The target was the Replication initiator A N-terminal domain-containing protein.

Target sequence: MAFNYFYGKQADLYGFVRVPKLLMTEKMFDPISIDAKLLYGLLIDRMSMAKKNDWIDEENRVYVLYPIAEIQEDMGVSKKKAIACLADLEKFGLVEKKVRGLGLPNLLYIKNVTSAFN

Starting nanobody, numbered sequentially rather than by an antibody scheme: EVQLVESGGGVVQPGGSLRLSCAASGFTFSDYSMSWVRQAPGKGPEWVSSIGKSGKWKLYADSVKGRFTISRDNSKNTLYLQMNSLRPEDTALYYCARDNISYDSSRLDYSSQGTLVTVSS

The two are predicted to dock like this:
Amino acid sequence: MAFNYFYGKQADLYGFVRVPKLLMTEKMFDPISIDAKLLYGLLIDRMSMAKKNDWIDEENRVYVLYPIAEIQEDMGVSKKKAIACLADLEKFGLVEKKVRGLGLPNLLYIKNVTSAFN
Amino acid sequence: EVQLVESGGGVVQPGGSLRLSCAASGFTFSDYSMSWVRQAPGKGPEWVSSIGKSGKWKLYADSVKGRFTISRDNSKNTLYLQMNSLRPEDTALYYCARDNISYDSSRLDYSSQGTLVTVSS
Repeated sequence: MAFNYFYGKQADLYGFVRVPKLLMTEKMFDPISIDAKLLYGLLIDRMSMAKKNDWIDEENRVYVLYPIAEIQEDMGVSKKKAIACLADLEKFGLVEKKVRGLGLPNLLYIKNVTSAFN
Repeated sequence: EVQLVESGGGVVQPGGSLRLSCAASGFTFSDYSMSWVRQAPGKGPEWVSSIGKSGKWKLYADSVKGRFTISRDNSKNTLYLQMNSLRPEDTALYYCARDNISYDSSRLDYSSQGTLVTVSS
């Protein structure tokens, strides 16, 4: 199979995973792996859809539902790697996980990376 | 006075199908995510599936994924669970629950009754 050139404004039709530039440029984020930074971008994408998905808790905080299996599929990684990426973001404080029991999906609360610079 | 009344349980053979219904009253149904939880004899409660307020997102436990389908009809205040390819390990009392998603005090509000599903040959 061969890939084609872009013609005209075809690049404008692409969807993107938007990893905040601050994660890539600021030295304070160097301990976060590249894979975990990609996961943060995927989480931001899910959070931007939170209004459509009604992912707002009773206290008006936005949460994300993102099972490990879906992270594996979207990133093309093993279960162990997906868990490790999420754990890296938790350790750094960019994600807070709320466990609810019964095997219910965890609530993921995404922290705003720009709040480190206010 | 949240009220949730399940129906549609029964006895089926392995490989069979059932459709569970949950009639909701006493609250604005369309304002809440909903879940199905089951409890097998001698075991603790196990989450089965959840659906968002408008039905736009759905999640399933790994053990039922591909076999069960959750749905809701907000105009009828009713939650559904279509169960296909039933196995003996699906035998349980099935409860629907209103999901109160809260940072501080998240909880499920269950009915007390449930509907029994028995899968046996």

Every structure and outcome here reflects how a prediction model saw the interface, and none was measured at the bench.

## Mutant 1: S54N/Y103W

Binder S54 hydrogen-bonded to target loop residue D54. Binder Y103 lay against target R61, E96, K98 and Y109 and hydrogen-bonded to E96. The swaps were predicted to weaken binding, so the starting design remained the reference.

N54 bonded to the target's K52 backbone instead. W103 kept the packing but lost the E96 bond, a possible cost of giving up the tyrosine hydroxyl.

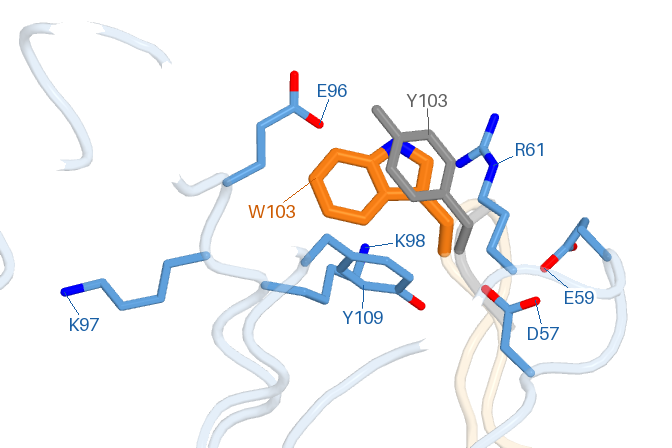
Y103W, with the old side chain in gray, the new one in orange and target residues, including R61, E96, K98 and Y109, in blue. Here and below, any dashes link polar atoms that lie close in one sampled model; some don't hold up in repeat predictions, and the text doesn't count them.

## Mutant 2: K56R/N100L

Binder K56 rested against K52 in a target helix, while binder N100 only grazed target E58. This mutant came out ahead in the prediction and became the reference.

R56 still leaned on target K52, with their positive charges close, and L100 remained marginal to the interface. The contacts did not explain the gain.

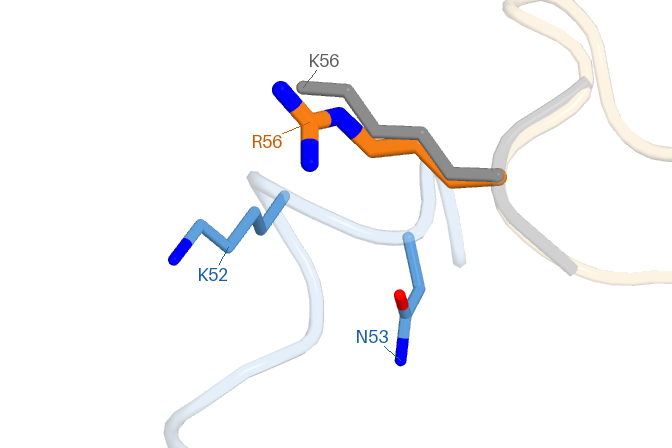
K56R beside target K52 and N53.

## Mutant 3: S33M/L100R

Binder S33 had no steady partner, and L100 just brushed target E58. The pair was predicted to be neutral and was not kept.

M33 reached target L65, and the new arginine formed a salt bridge with target E58. Losses elsewhere may have offset these additions: binder R56 and S102 stopped packing against target K52 and E58, and binder W57 lost its bond to the target's N53 backbone.

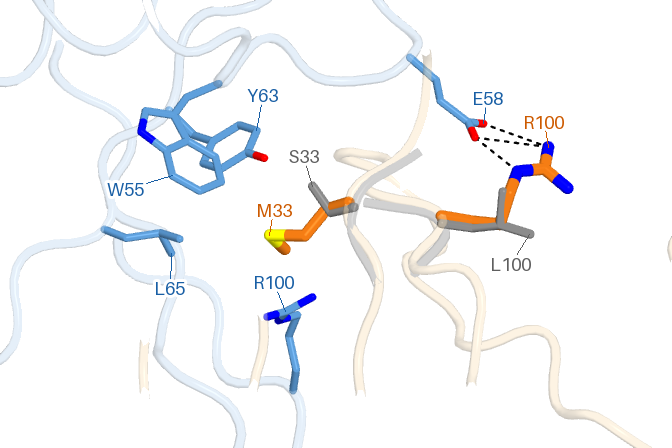
S33M/L100R with target W55, E58, Y63, L65 and R100.

## Mutant 4: D99E/D104H

Binder D99 formed a salt bridge with target R100, whereas binder D104 sat near another acid, target E59. The swaps were predicted to strengthen binding, and both entered the reference.

E99 preserved the bridge with a longer side chain, and H104 settled against target E59. Relief of charge repulsion was a plausible reason, though glutamate's extra reach may also have helped.

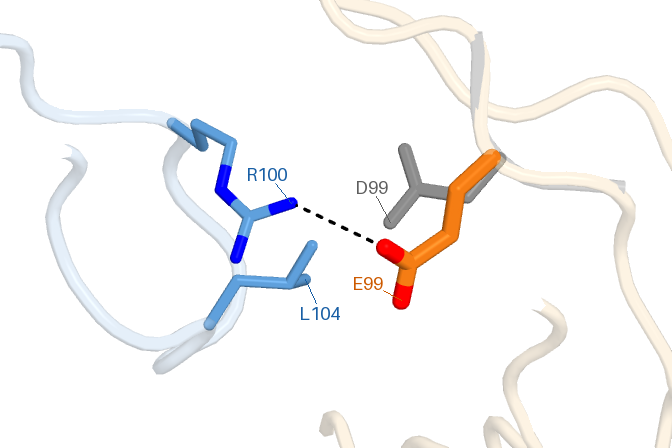
D99E near target R100 and L104.

## Mutant 5: S54H/Y103T

In the reference, binder S54 only skimmed target K52, while Y103 covered target R61 and strand residues E96, K98 and Y109. The mutant fell far behind in the prediction and was dropped.

H54 scarcely met target D54. T103 contacted target E59 and R61 but lost the strand packing and the E96 bond, and binder S102 and H104 lost contacts with E59. Threonine was probably too short to replace the ring.

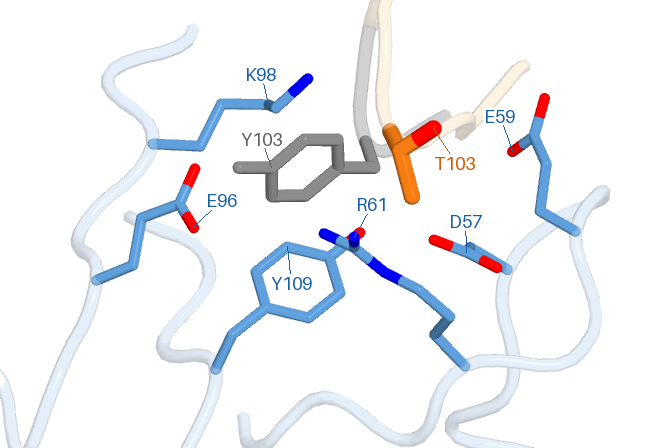
Y103T among target E59, R61, E96, K98 and Y109.

## Mutant 6: R56K/I101G

Binder R56 touched target K52 and bonded to its backbone. Binder I101 nestled among target D57, Y63 and L107, with a main-chain hydrogen bond to E58. The swaps were predicted to destabilize the complex severely, and the reference stood.

No reliable binding arrangement emerged. Since the starting design had accommodated K56, glycine was the likelier cause: it removes a hydrophobic side chain and loosens the backbone.

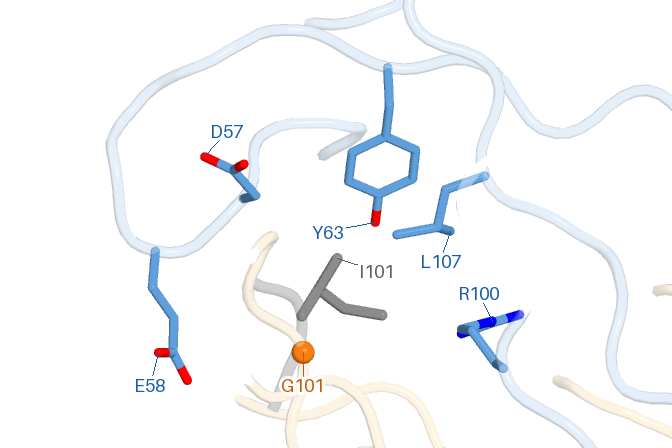
I101G with target D57, E58, Y63 and L107.

## Mutant 7: W57L/S102R

Binder W57 lay across target N53, W55 and L65 and bonded to the N53 backbone, while binder S102 hydrogen-bonded to target E59. Predicted to be strongly deleterious, the pair was discarded.

The nanobody could not be placed with confidence. Leucine lacks tryptophan's broad ring and hydrogen-bond donor, and arginine may have been too bulky despite the nearby acid. Either could have been responsible.

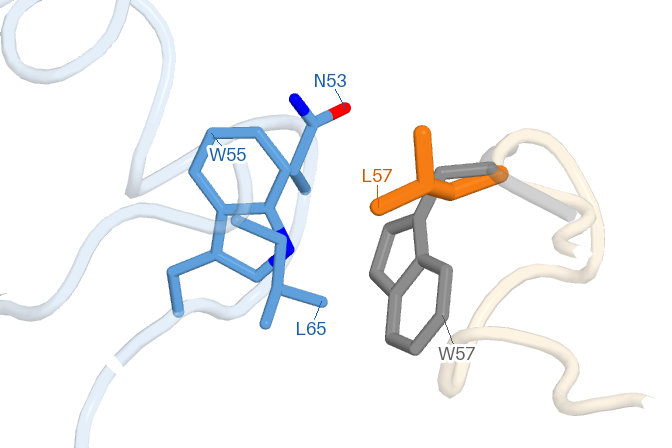
W57L laid onto the earlier design's pose, near target N53, W55 and L65.

## Mutant 8: L59I/E99G

Binder L59 sat on a nonpolar patch of target L65, P67 and P105, and binder E99 paired with target R100. Predicted binding weakened greatly, so neither swap was retained.

The modelled complex was too uncertain for contacts to be read. Glycine cannot make the salt bridge, which suggested one cause, although isoleucine's different branching could have contributed.

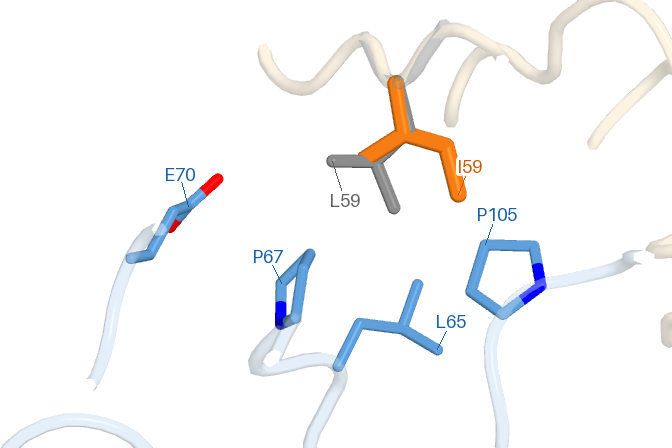
L59I overlaid on the earlier design's pose, with target L65, P67, E70 and P105.

## Mutant 9: S54Y/E99W

Binder S54 made only glancing contact with target K52, and E99 supplied the countercharge to target R100. The prediction put this mutant far behind the reference, which stayed unchanged.

There was no dependable placement on the target. Tryptophan can stack against arginine, but it may have been a poor substitute for the charge pair, and either new ring might have crowded the interface.

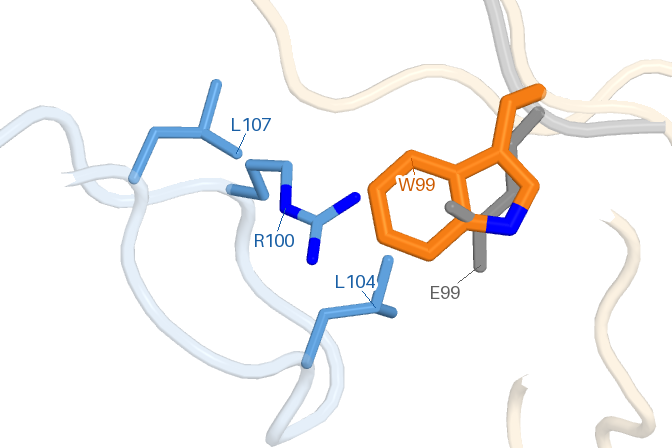
E99W superimposed on the earlier design's pose, beside target R100, L104 and L107.

## Mutant 10: W57P/Y103F

Both binder aromatics combined packing with a hydrogen bond, W57 to the target's N53 backbone and Y103 to target E96. Replacing them was predicted to weaken binding sharply, and the mutant was set aside.

Its position on the target was unresolved. Proline removes the indole and constrains the backbone, while phenylalanine removes only the hydroxyl. Proline seemed the harsher change, but the hydroxyl's contribution was not isolated.

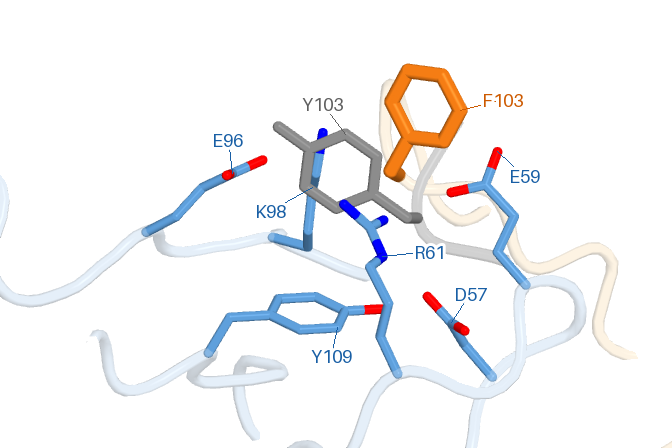
Y103F with target R61, E96, K98 and Y109.

## Mutant 11: L59I/Y103N

Binder L59 contacted target L65, P67 and P105, and Y103 spanned the target's strand surface. The swaps were predicted to be highly deleterious and were not carried forward.

I59 kept leucine's partners. N103 bonded to target E59 and R61 but gave up E96, K98 and Y109, and binder R56 and W57 lost their bonds to the target backbone. As with threonine, the missing ring was the likely problem.

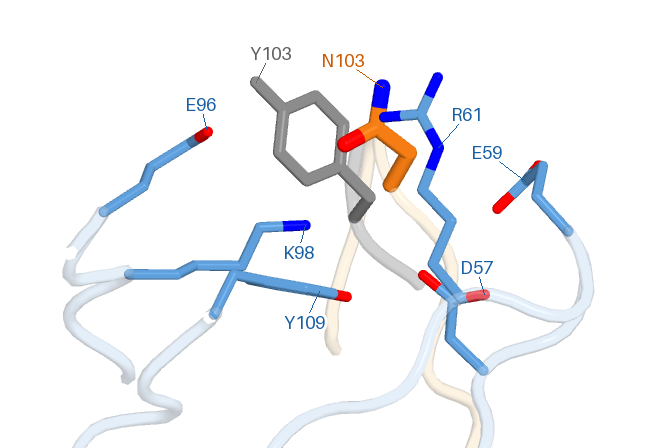
Y103N near target E59, R61, E96, K98 and Y109.

## Mutant 12: E99K/L100Y

Binder E99 bridged to target R100, while binder L100 hardly reached target E58. A large destabilization of the complex was predicted, leaving the reference in place.

The prediction settled on no trustworthy arrangement. Lysine would put a positive charge opposite the target arginine, probably turning attraction into repulsion. The tyrosine's effect could not be separated.

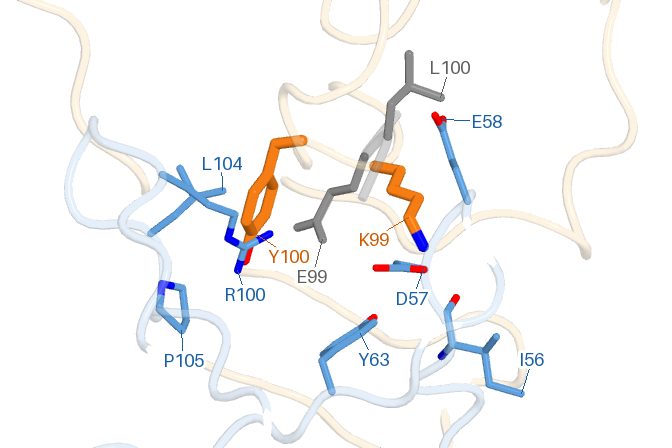
E99K/L100Y laid onto the earlier design's pose, with target D57, E58, Y63 and R100.

## Mutant 13: S33H/K53S

Binder S33 lacked a lasting contact, and binder K53 rested on target D54. The pair was predicted to be beneficial, and this mutant became the reference.

H33 packed against target D54 and hydrogen-bonded to its backbone and to target Y63. S53 also bonded to D54. Binder I101 gained contact with target R100, though R56 lost its bond to target K52. The new polar network probably accounted for the gain, with neither swap tested alone.

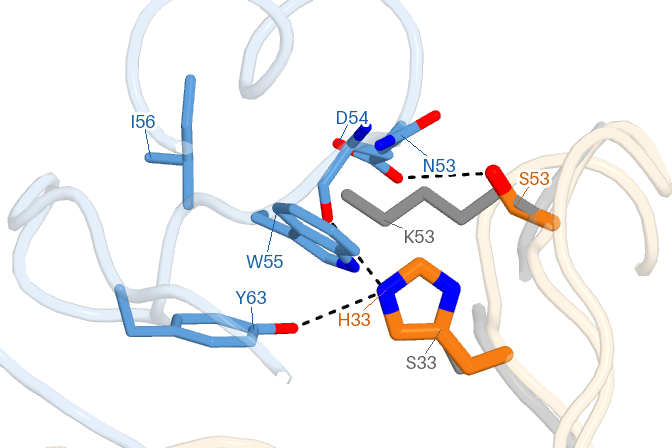
S33H/K53S among target N53, D54, W55 and Y63.

## Mutant 14: H33S/R56K

Binder H33 linked target D54 and Y63, and R56 lay against target K52. Returned to the starting residues at both positions, the mutant came out behind in the prediction and was not kept.

S33 made no steady contact, and binder I101 stopped packing against target R100, whereas K56 still touched target K52. This pointed toward the loss of histidine, without excluding a role for arginine.

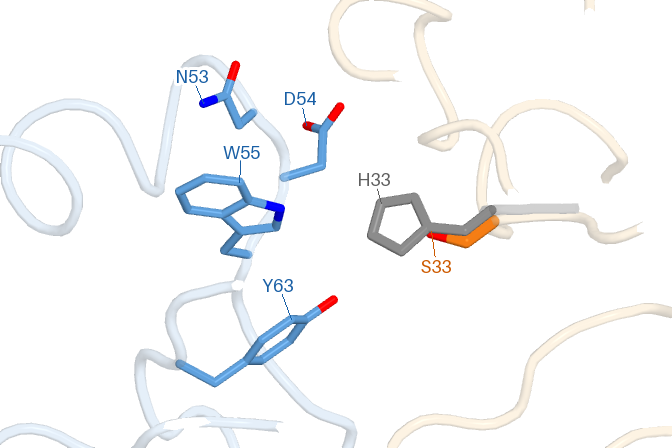
H33S beside target N53, D54, W55 and Y63.

## Mutant 15: L59D/R107K

Binder L59 covered target L65, P67 and P105, and binder R107 formed a salt bridge with target E58. The swaps were predicted to weaken binding greatly, and the reference held.

D59 retained only a faint touch on target P105, and K107 had no stable partner despite keeping the charge. An acid likely suited the nonpolar patch poorly, and the lost bridge may have added to the cost.

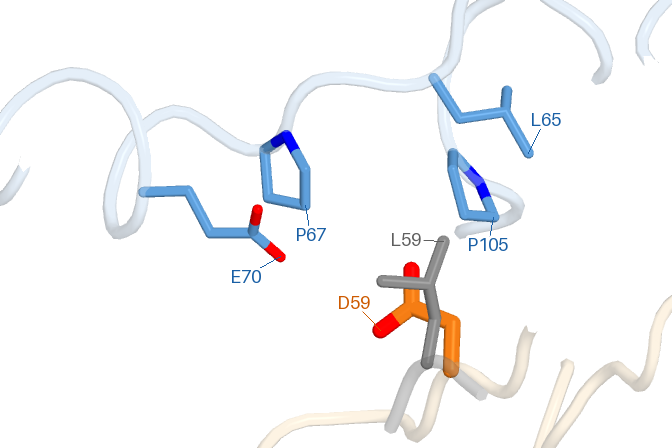
L59D with target L65, P67, E70 and P105.

## Mutant 16: L59V/I101E

Binder L59 occupied the same nonpolar patch, while I101 fitted among target D57, Y63, R100 and L107. This mutant trailed far behind in the prediction and was dropped.

The shorter V59 reached only target P105. E101 formed salt bridges with target K98 and R100 but lost the packing on D57 and Y63. Binder S102 and H104 also lost contacts with target E59. The added charge pairs apparently could not repay these losses.

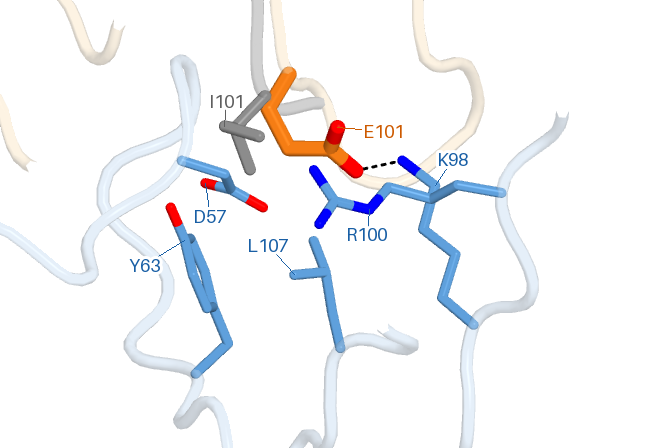
I101E among target D57, Y63, K98, R100 and L107.

## Mutant 17: E99A/Y103S

Binder E99 paired with target R100, and Y103 lay over target R61, E96, K98 and Y109. Shortening both was predicted to destabilize the complex heavily, so the reference was retained.

No credible docking remained. Alanine removed the charge and serine the ring, which probably cost the nanobody two anchors at once.

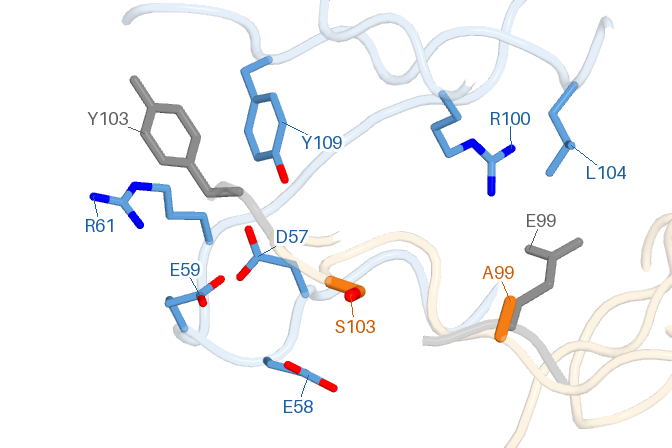
E99A/Y103S overlaid on the earlier design's pose, with target E59, R61, R100 and Y109.

## What the predictions favor

The best design was mutant 13, which carried S33H/K53S/K56R/D99E/N100L/D104H. It came out far ahead of the start in the prediction, with a confidently modelled interface.

Final sequence: EVQLVESGGGVVQPGGSLRLSCAASGFTFSDYHMSWVRQAPGKGPEWVSSIGSSGRWKLYADSVKGRFTISRDNSKNTLYLQMNSLRPEDTALYYCARELISYHSSRLDYSSQGTLVTVSS

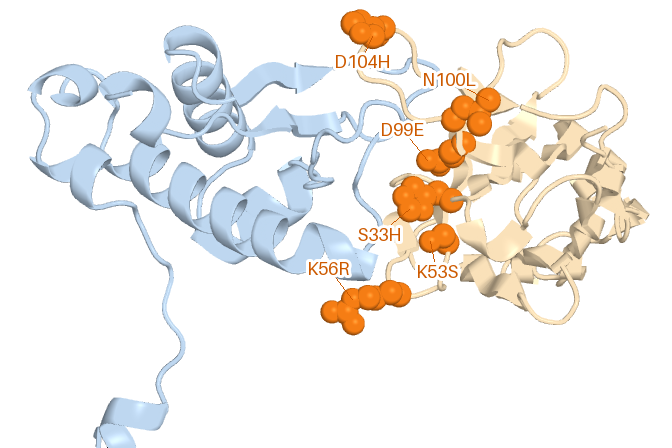
The whole final complex, with the target pale blue, the binder pale orange and side chains that differ from the start as orange spheres.

The predictions favored keeping the binder's aromatic and aliphatic core: W57 against target N53, W55 and L65; L59 on target L65, P67 and P105; I101 against target Y63 and L107; and Y103 across the target strands, bonded to E96. Binder P45, W47 and L108 contacted the target loop from L102 to P105 but were never varied.

Around that core, they favored an acid at binder position 99 facing target R100, arginine at 107 facing target E58, and hydrogen-bonding residues at 33 and 53 near target D54. Beside target E59, the preferred design had a small polar serine at 102 and histidine in place of an acid at 104. Binder R56 and L100 were favored together for unclear reasons.

Because the swaps came in pairs, these individual preferences remain inferences. The predictions argued against shrinking the core side chains, putting charge at binder positions 59 or 101, and removing or reversing the charge at 99. New salt bridges brought no predicted gain when existing packing was lost alongside them.